# A Phenylalanine at the Rim: A Helical Minibinder on a Bacterial Peroxiredoxin

The most distinctive feature of this site is a phenylalanine carried on a loop of the target, where a flat, greasy ring is available to a binding partner. The target is a glutathione-dependent peroxiredoxin from Alphaproteobacteria, a member of a family that uses a reactive cysteine to reduce peroxides. The binder is a 90-residue helical minibinder. Every structure and binding effect described here was computed, not measured, and any of them could be mistaken.

Target sequence: MIKEGDIFPNNKVTVVGSQSEEIETDQLFSGKKVILFAVPGAFTPTCNNSHLPSFIKNYDEIKNKGVDNIICLSVNDQFVSKVWRDSKSVKDDFLFMADGNAKITESLDMILDCSGFGMGNRSNRYVMLVEDKVVKKLIVEENPGVCDLTNAEAIMKSI

Starting binder sequence: GALDLLKMSRAEIAEEFRQALAEFERRFKRYARRMLRSGKMTEDQIDRAYNRAKARFHERFADRVLEQNGVTGAQRKAVRKFLYILAMLQ

The two are predicted to dock like this:
């Protein structure tokens, strides 16, 4: 599993912002201060009603502390991620990683196996602070169904 | 897999979880109203308390199911993860 002090592994991923583009994660993180949080899936209850909203609510304060981007990752394709992002009316630079093949999630060792529930492989619930590609802070929920330790308020203590 | 280690069907576990969750929600709502009315907590403090209490509620529910079904040893971790995912989807 990825840990604090590690370099975020470089992967190609579709990033959904005001437009969608395929990008290398090295390009996203180099020279940047980024909060990346991951959820088990777009529109799922805790993701939709608690985790993502906490970052939207705290967006301005987070940006004022020098964070370049807030990024939401899920194991969904870019079409699902776009509709989910649009439903929340976020700022143009609030980004979504559409990790639809779970390549990033696999490289981090963050796979949550939801295949028994008809959802395939998904992501664990986590939040990280990445500075210049280095993972500075990482918190993972032991129970992916709750958002206690990984919301915006929790990670703001580390920025 | 993990369901094979349980004496209960997935549907039975989900129904017990929904009932226990409804009870938890009722109790927390009463607590939250009391704390707001008395001025002892802000809405933000109540939200954080709710998230923490819900995490503990999930843990207690999983512990109860594991105990009632006699799940021991190395299999407890896998069955607990299955129960957390099941709960997540309710």
């Amino acid at each position: 599993m990825i840990k604090e002090g590690d370099i975020f592994p470089n992967n190609k991923v579709t990033v959904v912002g005001s437009q969608s583009e395929e990008i290398e994660t090295d390009q996203l993180f180099s020279g940047k201060k980024v909060i990346l949080f991951a959820v088990p899936g777009a529109f799922t209850p805790t993701c939709n009603n608690s985790h993502l909203p906490s970052f939207i609510k705290n967006y301005d304060e987070i940006k004022n502390k020098g964070v370049d981007n807030i990024i939401c990752l899920s194991v969904n394709d870019q079409f699902v991620s776009k509709v989910w992002r649009d439903s929340k009316s976020v700022k143009d630079d609030f980004l979504f990683m559409a990790d639809g093949n779970a390549k990033i999630t696999e490289s981090l060792d963050m796979i949550l196996d939801c295949s028994g529930f008809g959802m395939g492989n998904r992501s664990n619930r986590y939040v990280m602070l990445v500075e210049d590609k280095v993972v500075k802070k990482l918190i993972v929920e032991e129970n992916p169904g709750v958002c206690d330790l990984t919301n915006a308020e929790a990670i703001m203590k580390s920025i | 897999g993990a369901l094979d280690l349980l004496k209960m069907s997935r549907a039975e576990i989900a129904e017990e979880f929904r009932q226990a969750l409804a009870e938890f929600e009722r109790r927390f709502k009463r607590y939250a109203r009391r704390m707001l009315r008395s001025g002892k907590m802000t809405e933000d403090q109540i939200d954080r308390a709710y998230n923490r209490a819900k995490a503990r509620f999930h843990e207690r529910f999983a512990d109860r199911v594991l105990e009632q079904n006699g799940v021991t040893g190395a299999q407890r971790k896998a069955v607990r993860k299955f129960l957390y995912i099941l709960a997540m989807l309710q």

The phenylalanine is target Phe117. In the starting model, binder helix 3 covered it with Phe82, Ile85, Leu86 and Leu89, while Arg10 of helix 1 lay against it and hydrogen-bonded to the backbone of target Gly116. Helix 2 served a more polar region: Asp44 formed a salt bridge with target Lys57, Asn51 hydrogen-bonded to the backbone of target Cys147, and His58 hydrogen-bonded to target Asn143. This starting design was the first current lead. All substitutions below are in the binder.

## 1. Tyr84 to Phe, Leu86 to Val

Both residues sit on helix 3. Tyr84 lay against target Glu142 and Asn143, and Leu86 against target Phe117. Where both substitutions were made, this binder's predicted affinity was preserved, and the current lead stayed in place. Phe84 kept its contact with Asn143 but lost the one with Glu142, while Val86 still met Phe117. The likely reason is that both replacements remained nonpolar or aromatic, so the greasy contacts largely survived.

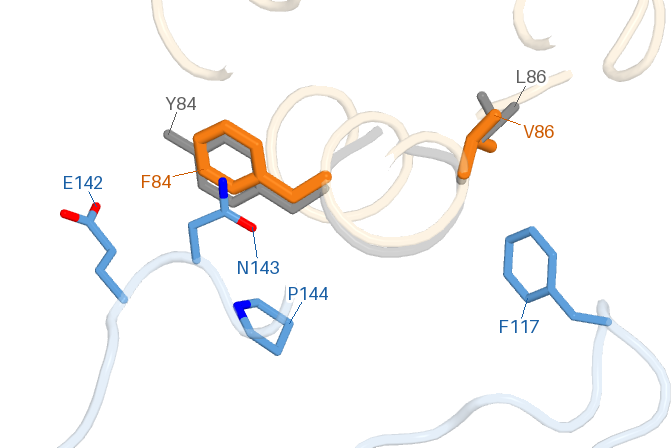
Tyr84 to Phe and Leu86 to Val, with the old side chains in gray, the new ones in orange and target residues Phe117, Glu142, Asn143 and Pro144 in blue. Each close-up shows one of several predicted models, with close polar atoms joined by dashes; the text follows the consensus of the predictions, so the two can differ.

## 2. Arg10 to Glu, Lys54 to Ala, Leu86 to Met

Arg10 of helix 1 made the hydrogen bond to the backbone of target Gly116 and covered part of target Phe117. Lys54 of helix 2 only grazed target Val146, and Leu86 rested on Phe117. Entry for this triple mutant, binder against the target: a predicted regression from the current lead, which was retained. Glu10 kept only a faint contact with Phe117, Ala54 still grazed Val146, and Met86 still covered Phe117. The reversal of charge at position 10 may have contributed, but the three substitutions were not separated.

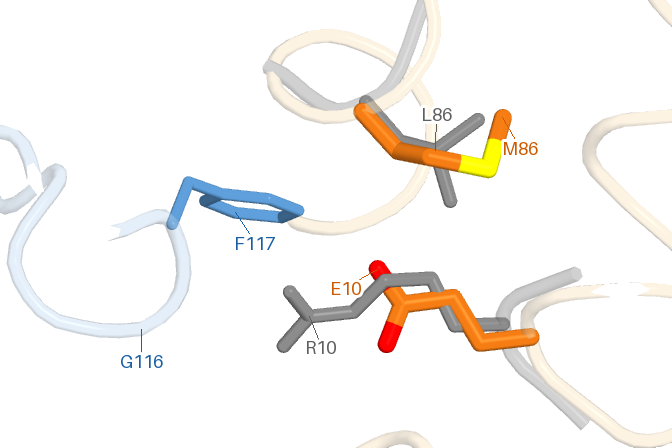
Arg10 to Glu and Leu86 to Met, shown with target residues Gly116 and Phe117.

## 3. His58 to Met, Leu86 to His, Leu89 to Phe

His58 hydrogen-bonded to target Asn143 and also touched target Val146. On helix 3, Leu86 met target Phe117, and Leu89 met both Phe117 and target Met119. Benchmarked against the current lead, this mutant was predicted to rank lower for binding, so it was set aside. Met58 kept its contacts but not the hydrogen bond, His86 had little hold on Phe117, and Phe89 spread over a wider patch that included target Pro40, Leu112 and Pro144. A polar residue at position 86 probably suited the greasy ring poorly, although its companions may share the blame.

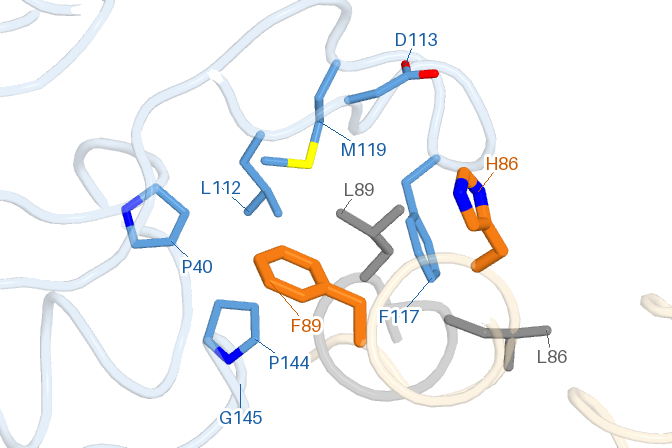
Leu89 to Phe and Leu86 to His, with the earlier binder laid onto the new pose, beside target residues Pro40, Leu112, Asp113, Phe117, Met119, Pro144 and Gly145.

## 4. Arg80 to Tyr, Leu89 to Phe

Arg80, on helix 3, had only a glancing contact with target Glu142. Leu89 again lay against target Phe117 and Met119. Under this double mutant, interaction with the target was predicted to be disfavoured, and the current lead was unchanged. Tyr80 found no steady partner on the target, whereas Phe89 met the same two residues that Leu89 had. The contacts do not account for the loss; removing a positive charge near Glu142 is one possible factor.

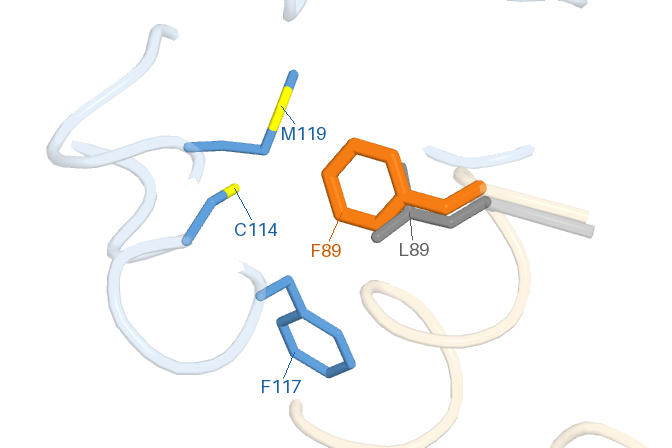
Leu89 to Phe, shown with target residues Cys114, Phe117 and Met119.

## 5. Arg52 to Tyr, Lys81 to Tyr

Arg52 of helix 2 skimmed target Asp148. Lys81 of helix 3 had light contacts with target Leu112, Asn124, Glu142 and Pro144. With both tyrosines in place, the association of this binder with the target seemed, by prediction, to deteriorate, and the mutant was not carried forward. Yet Tyr81 lay against Leu112 and Pro144 and hydrogen-bonded to Asn124, while Tyr52 still only skimmed Asp148. The added contacts therefore do not explain the result, though the loss of two positive charges near acidic target residues may have mattered.

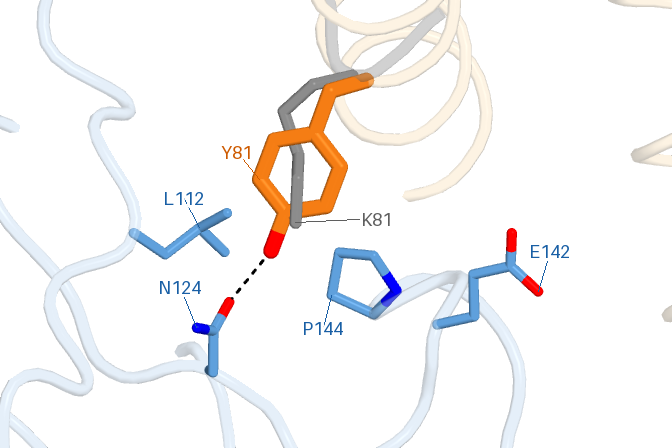
Lys81 to Tyr, shown with target residues Leu112, Asn124, Glu142 and Pro144.

## 6. Lys54 to Met, Phe82 to Met

Lys54 had its marginal contact with target Val146, and Phe82 of helix 3 covered target Phe117. The likely effect of this pair, by prediction, was that binding got neither stronger nor weaker, and the current lead stood. Met82 still rested on Phe117, the binder's Leu3 joined it there, and Met54 remained marginal. Methionine is also nonpolar, which may be why it could stand in for phenylalanine here.

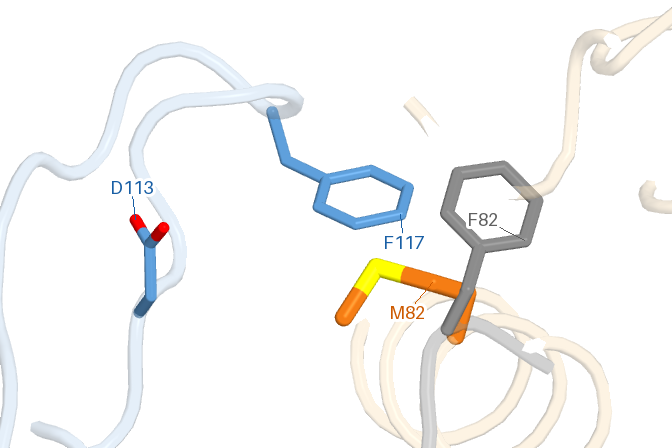
Phe82 to Met, shown with target residues Asp113 and Phe117.

## 7. Asp44 to Ser, Asn51 to Tyr

Both positions are on helix 2. Asp44 held the salt bridge with target Lys57, and Asn51 the hydrogen bond to the backbone of target Cys147. Where these two substitutions were made, this binder's predicted affinity climbed, and the mutant became the current lead. Tyr51 lay against target Cys147 and Asn151. The binder's Asp47 took over the salt bridge with Lys57, though it also came near the like-charged target Glu153. The larger aromatic side chain at position 51 plausibly covered more of the target than asparagine had, but the two changes were not tested apart.

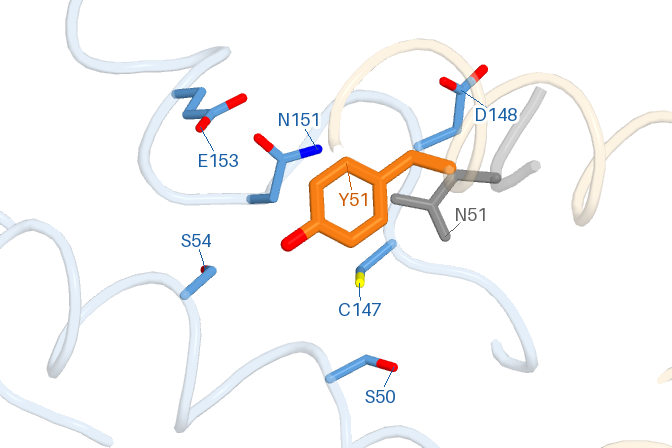
Asn51 to Tyr, shown with target residues Ser50, Ser54, Cys147, Asp148, Asn151 and Glu153.

## 8. Ser9 to His, Tyr31 to Phe, Arg48 to Gln

Ser9 and Tyr31, both on helix 1, had no steady contact with the target. Arg48, on helix 2, had a slight one with target Glu153. Entry for this triple mutant, binder against the target: a predicted improvement on the current lead, whose place it took. Gln48 hydrogen-bonded to target Asn151 and Glu153, while His9 and Phe31 stayed clear of the target. The polar amide of glutamine suits such neighbours, so position 48 is the likeliest source of the gain, though not a proven one.

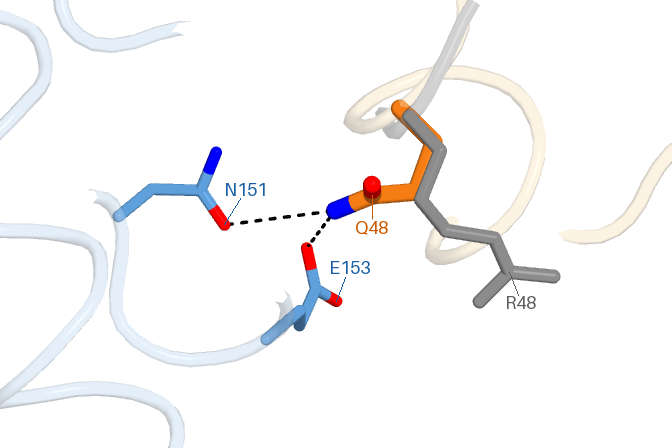
Arg48 to Gln, shown with target residues Asn151 and Glu153.

## 9. Arg10 to Asn, Ile85 to Leu

Arg10 still hydrogen-bonded to the backbone of target Gly116, and Ile85 of helix 3 lay against target Leu112 and Phe117. Benchmarked against the current lead, this mutant was predicted to rank about equally for binding, and the lead was kept. Asn10 lost the hydrogen bond and retained only a trace of contact with Phe117, while Leu85 met the same two residues as isoleucine had. Leucine and isoleucine are alike in size and greasiness, which probably explains the tolerance at position 85.

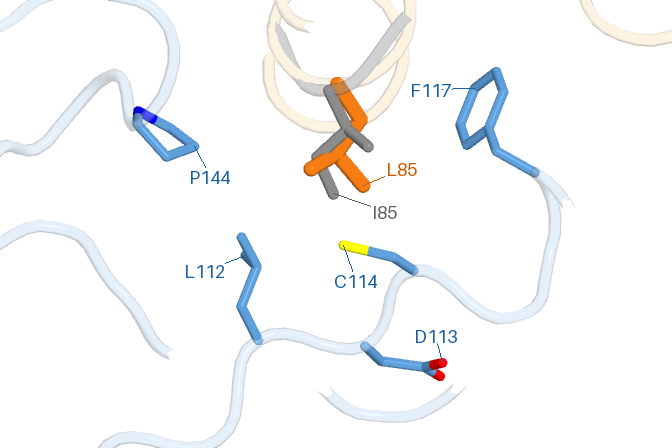
Ile85 to Leu, shown with target residues Leu112, Asp113, Cys114, Phe117 and Pro144.

## 10. Asp47 to Val, Lys54 to Ile, Leu89 to Phe

Asp47 formed the salt bridge with target Lys57, close to target Glu153. Lys54 lightly touched target Thr46 and Val146, and Leu89 covered target Phe117 and Met119. Under this triple mutant, interaction with the target was predicted to be disfavoured, and the current lead remained. Val47 had only a slight contact with Lys57, Ile54 stayed marginal, and Phe89 added target Cys114 to its contacts. Valine cannot form a salt bridge, and that loss is a reasonable partial explanation.

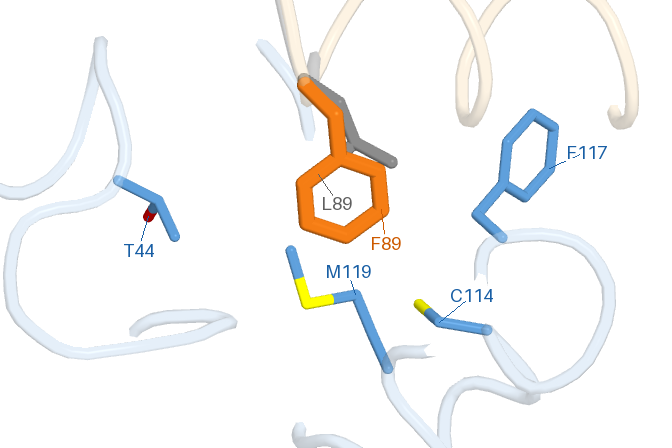
Leu89 to Phe, shown with target residues Thr44, Cys114, Phe117 and Met119.

## 11. Arg52 to Gln, Ile85 to Gln

Arg52 contributed a hydrogen bond from its own backbone to target Asp148, and Ile85 lay against target Leu112 and Phe117. With both glutamines, the association of this binder with the target seemed, by prediction, to hold roughly level, so the lead did not change. Gln52 lost the backbone hydrogen bond. Gln85 hydrogen-bonded to the backbone of target Asp113 and still touched Phe117, which may have offset the greasy contact lost at Leu112.

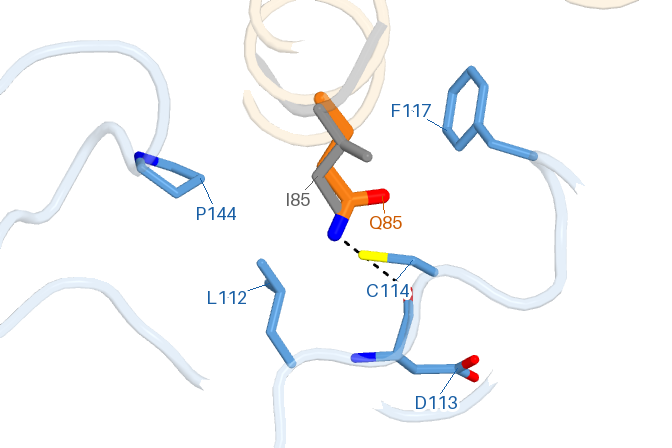
Ile85 to Gln, shown with target residues Leu112, Asp113, Cys114, Phe117 and Pro144.

## 12. Asp47 to Ser, Ala55 to Trp

Asp47 held the salt bridge with target Lys57. Ala55, also on helix 2, nestled against target Val146 and Asp148. The likely effect of this pair, by prediction, was that binding got much weaker, and the mutant was dropped. Ser47 had no steady contact with the target, and Trp55 retained only a slight one with Val146. Tryptophan is far larger than alanine and was probably too bulky for a close-fitting position, while the missing salt bridge may have added to the damage.

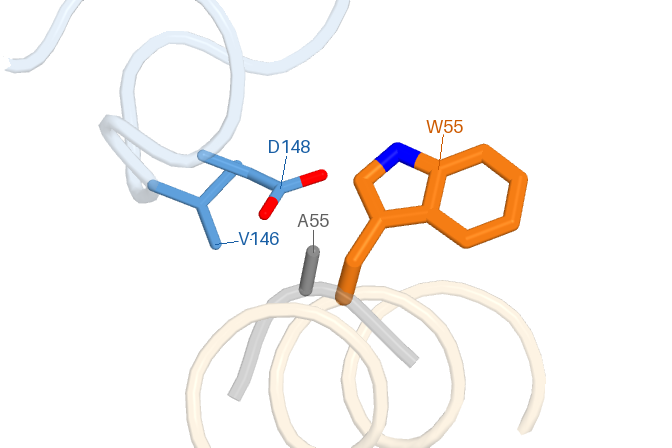
Ala55 to Trp, shown with target residues Val146 and Asp148.

## 13. Lys54 to Gln, Phe82 to Trp

Lys54 lightly touched target Thr46 and Val146, and Phe82 covered target Phe117. Where both substitutions were made, this binder's predicted affinity climbed, and the mutant became the current lead. Gln54 settled against Val146, and Trp82 remained on Phe117. The backbone hydrogen bond from Arg52 to target Asp148 disappeared. Tryptophan's larger aromatic surface may have strengthened the cover over Phe117, but glutamine's share cannot be separated from it.

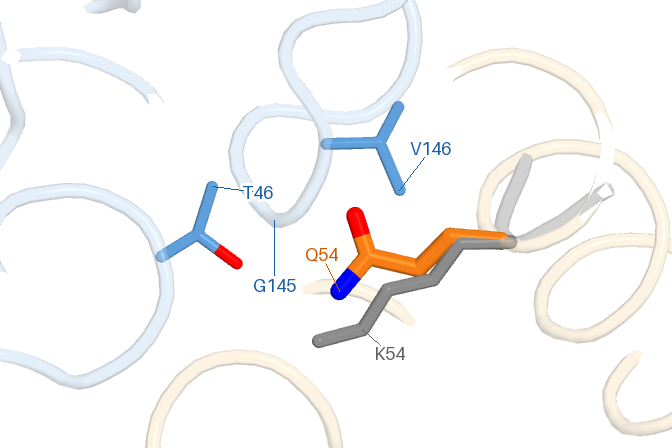
Lys54 to Gln, shown with target residues Thr46, Gly145 and Val146.

## 14. Gln48 to Met, Tyr51 to His, Ile85 to Tyr

Gln48 lay against target Glu153, Tyr51 against target Cys147 and Asn151, and Ile85 against target Leu112 and Phe117. Entry for this triple mutant, binder against the target: a large predicted regression from the current lead, which was retained. Met48 still touched Glu153. His51 hydrogen-bonded to target Ser50 and kept Asn151 but lost Cys147, and Tyr85 added target Pro144. Histidine is smaller and more polar than tyrosine, a plausible contributor among three untested suspects.

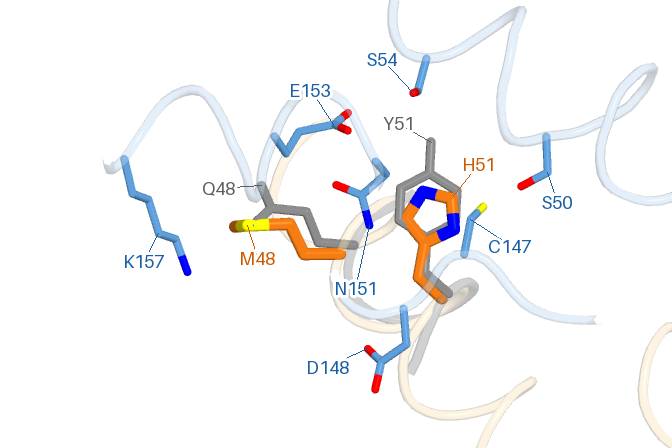
Tyr51 to His and Gln48 to Met, shown with target residues Ser50, Ser54, Cys147, Asp148, Asn151, Glu153 and Lys157.

## 15. Tyr51 to Lys, Lys81 to Val

Tyr51 lay against target Cys147 and Asn151, and Lys81 had light contacts with target Leu112, Asn124, Glu142 and Pro144. Benchmarked against the current lead, this mutant was predicted to rank far lower for binding, and the lead was kept. The modelled complex was too uncertain for its new contacts to be read. Exchanging an aromatic ring for a charged, flexible chain at position 51 may have cost the binder an anchor, but the change at position 81 could also have contributed.

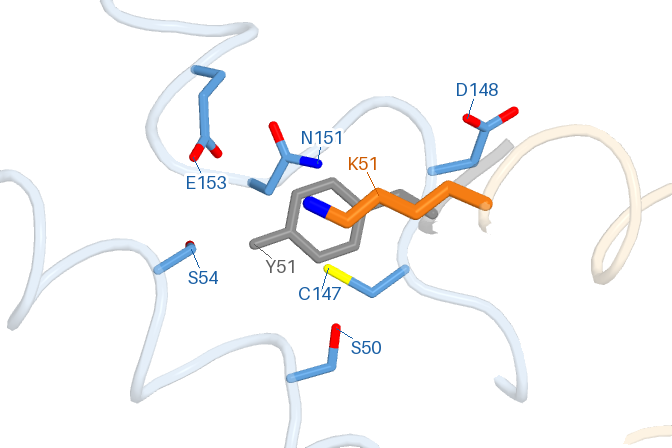
Tyr51 to Lys, shown with target residues Ser50, Ser54, Cys147, Asp148, Asn151 and Glu153.

## The resulting design and what the target wants

The best design overall was the mutant carrying Lys54 to Gln and Phe82 to Trp on top of the earlier accepted changes. Its predicted binding was far better than that of the starting design.

Final binder sequence: GALDLLKMHRAEIAEEFRQALAEFERRFKRFARRMLRSGKMTESQIDQAYYRAQARFHERFADRVLEQNGVTGAQRKAVRKWLYILAMLQ

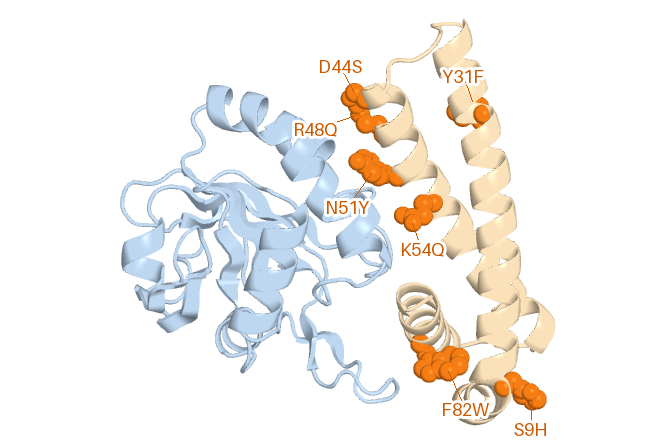
The whole final complex, with the target in pale blue, the binder in pale orange and the side chains that differ from the start as orange spheres.

The predictions favor a greasy cover over target Phe117, supplied by binder positions 82, 85, 86 and 89. Position 82 accepted methionine and did best with tryptophan, though each came with a change at position 54. Position 85 tolerated leucine and even glutamine. Position 86 is best kept nonpolar: valine was tolerated, while histidine and methionine appeared only in weaker combinations. Leucine is the safer choice at position 89, since phenylalanine accompanied a loss each time, never alone.

On helix 2, position 51 favors tyrosine against target Cys147 and Asn151; histidine and lysine both appeared in much weaker mutants. Position 47 should stay acidic to pair with target Lys57, and position 55 should stay small beside target Val146. Glutamine suits position 48 near target Glu153, and position 54 near Val146, as far as combined changes can show.

At position 10, a negative charge is best avoided, whereas asparagine was tolerated despite losing arginine's hydrogen bond. Finally, more contacts did not guarantee a better prediction: tyrosine at position 81 and phenylalanine at position 89 both gained neighbours in mutants that fared worse.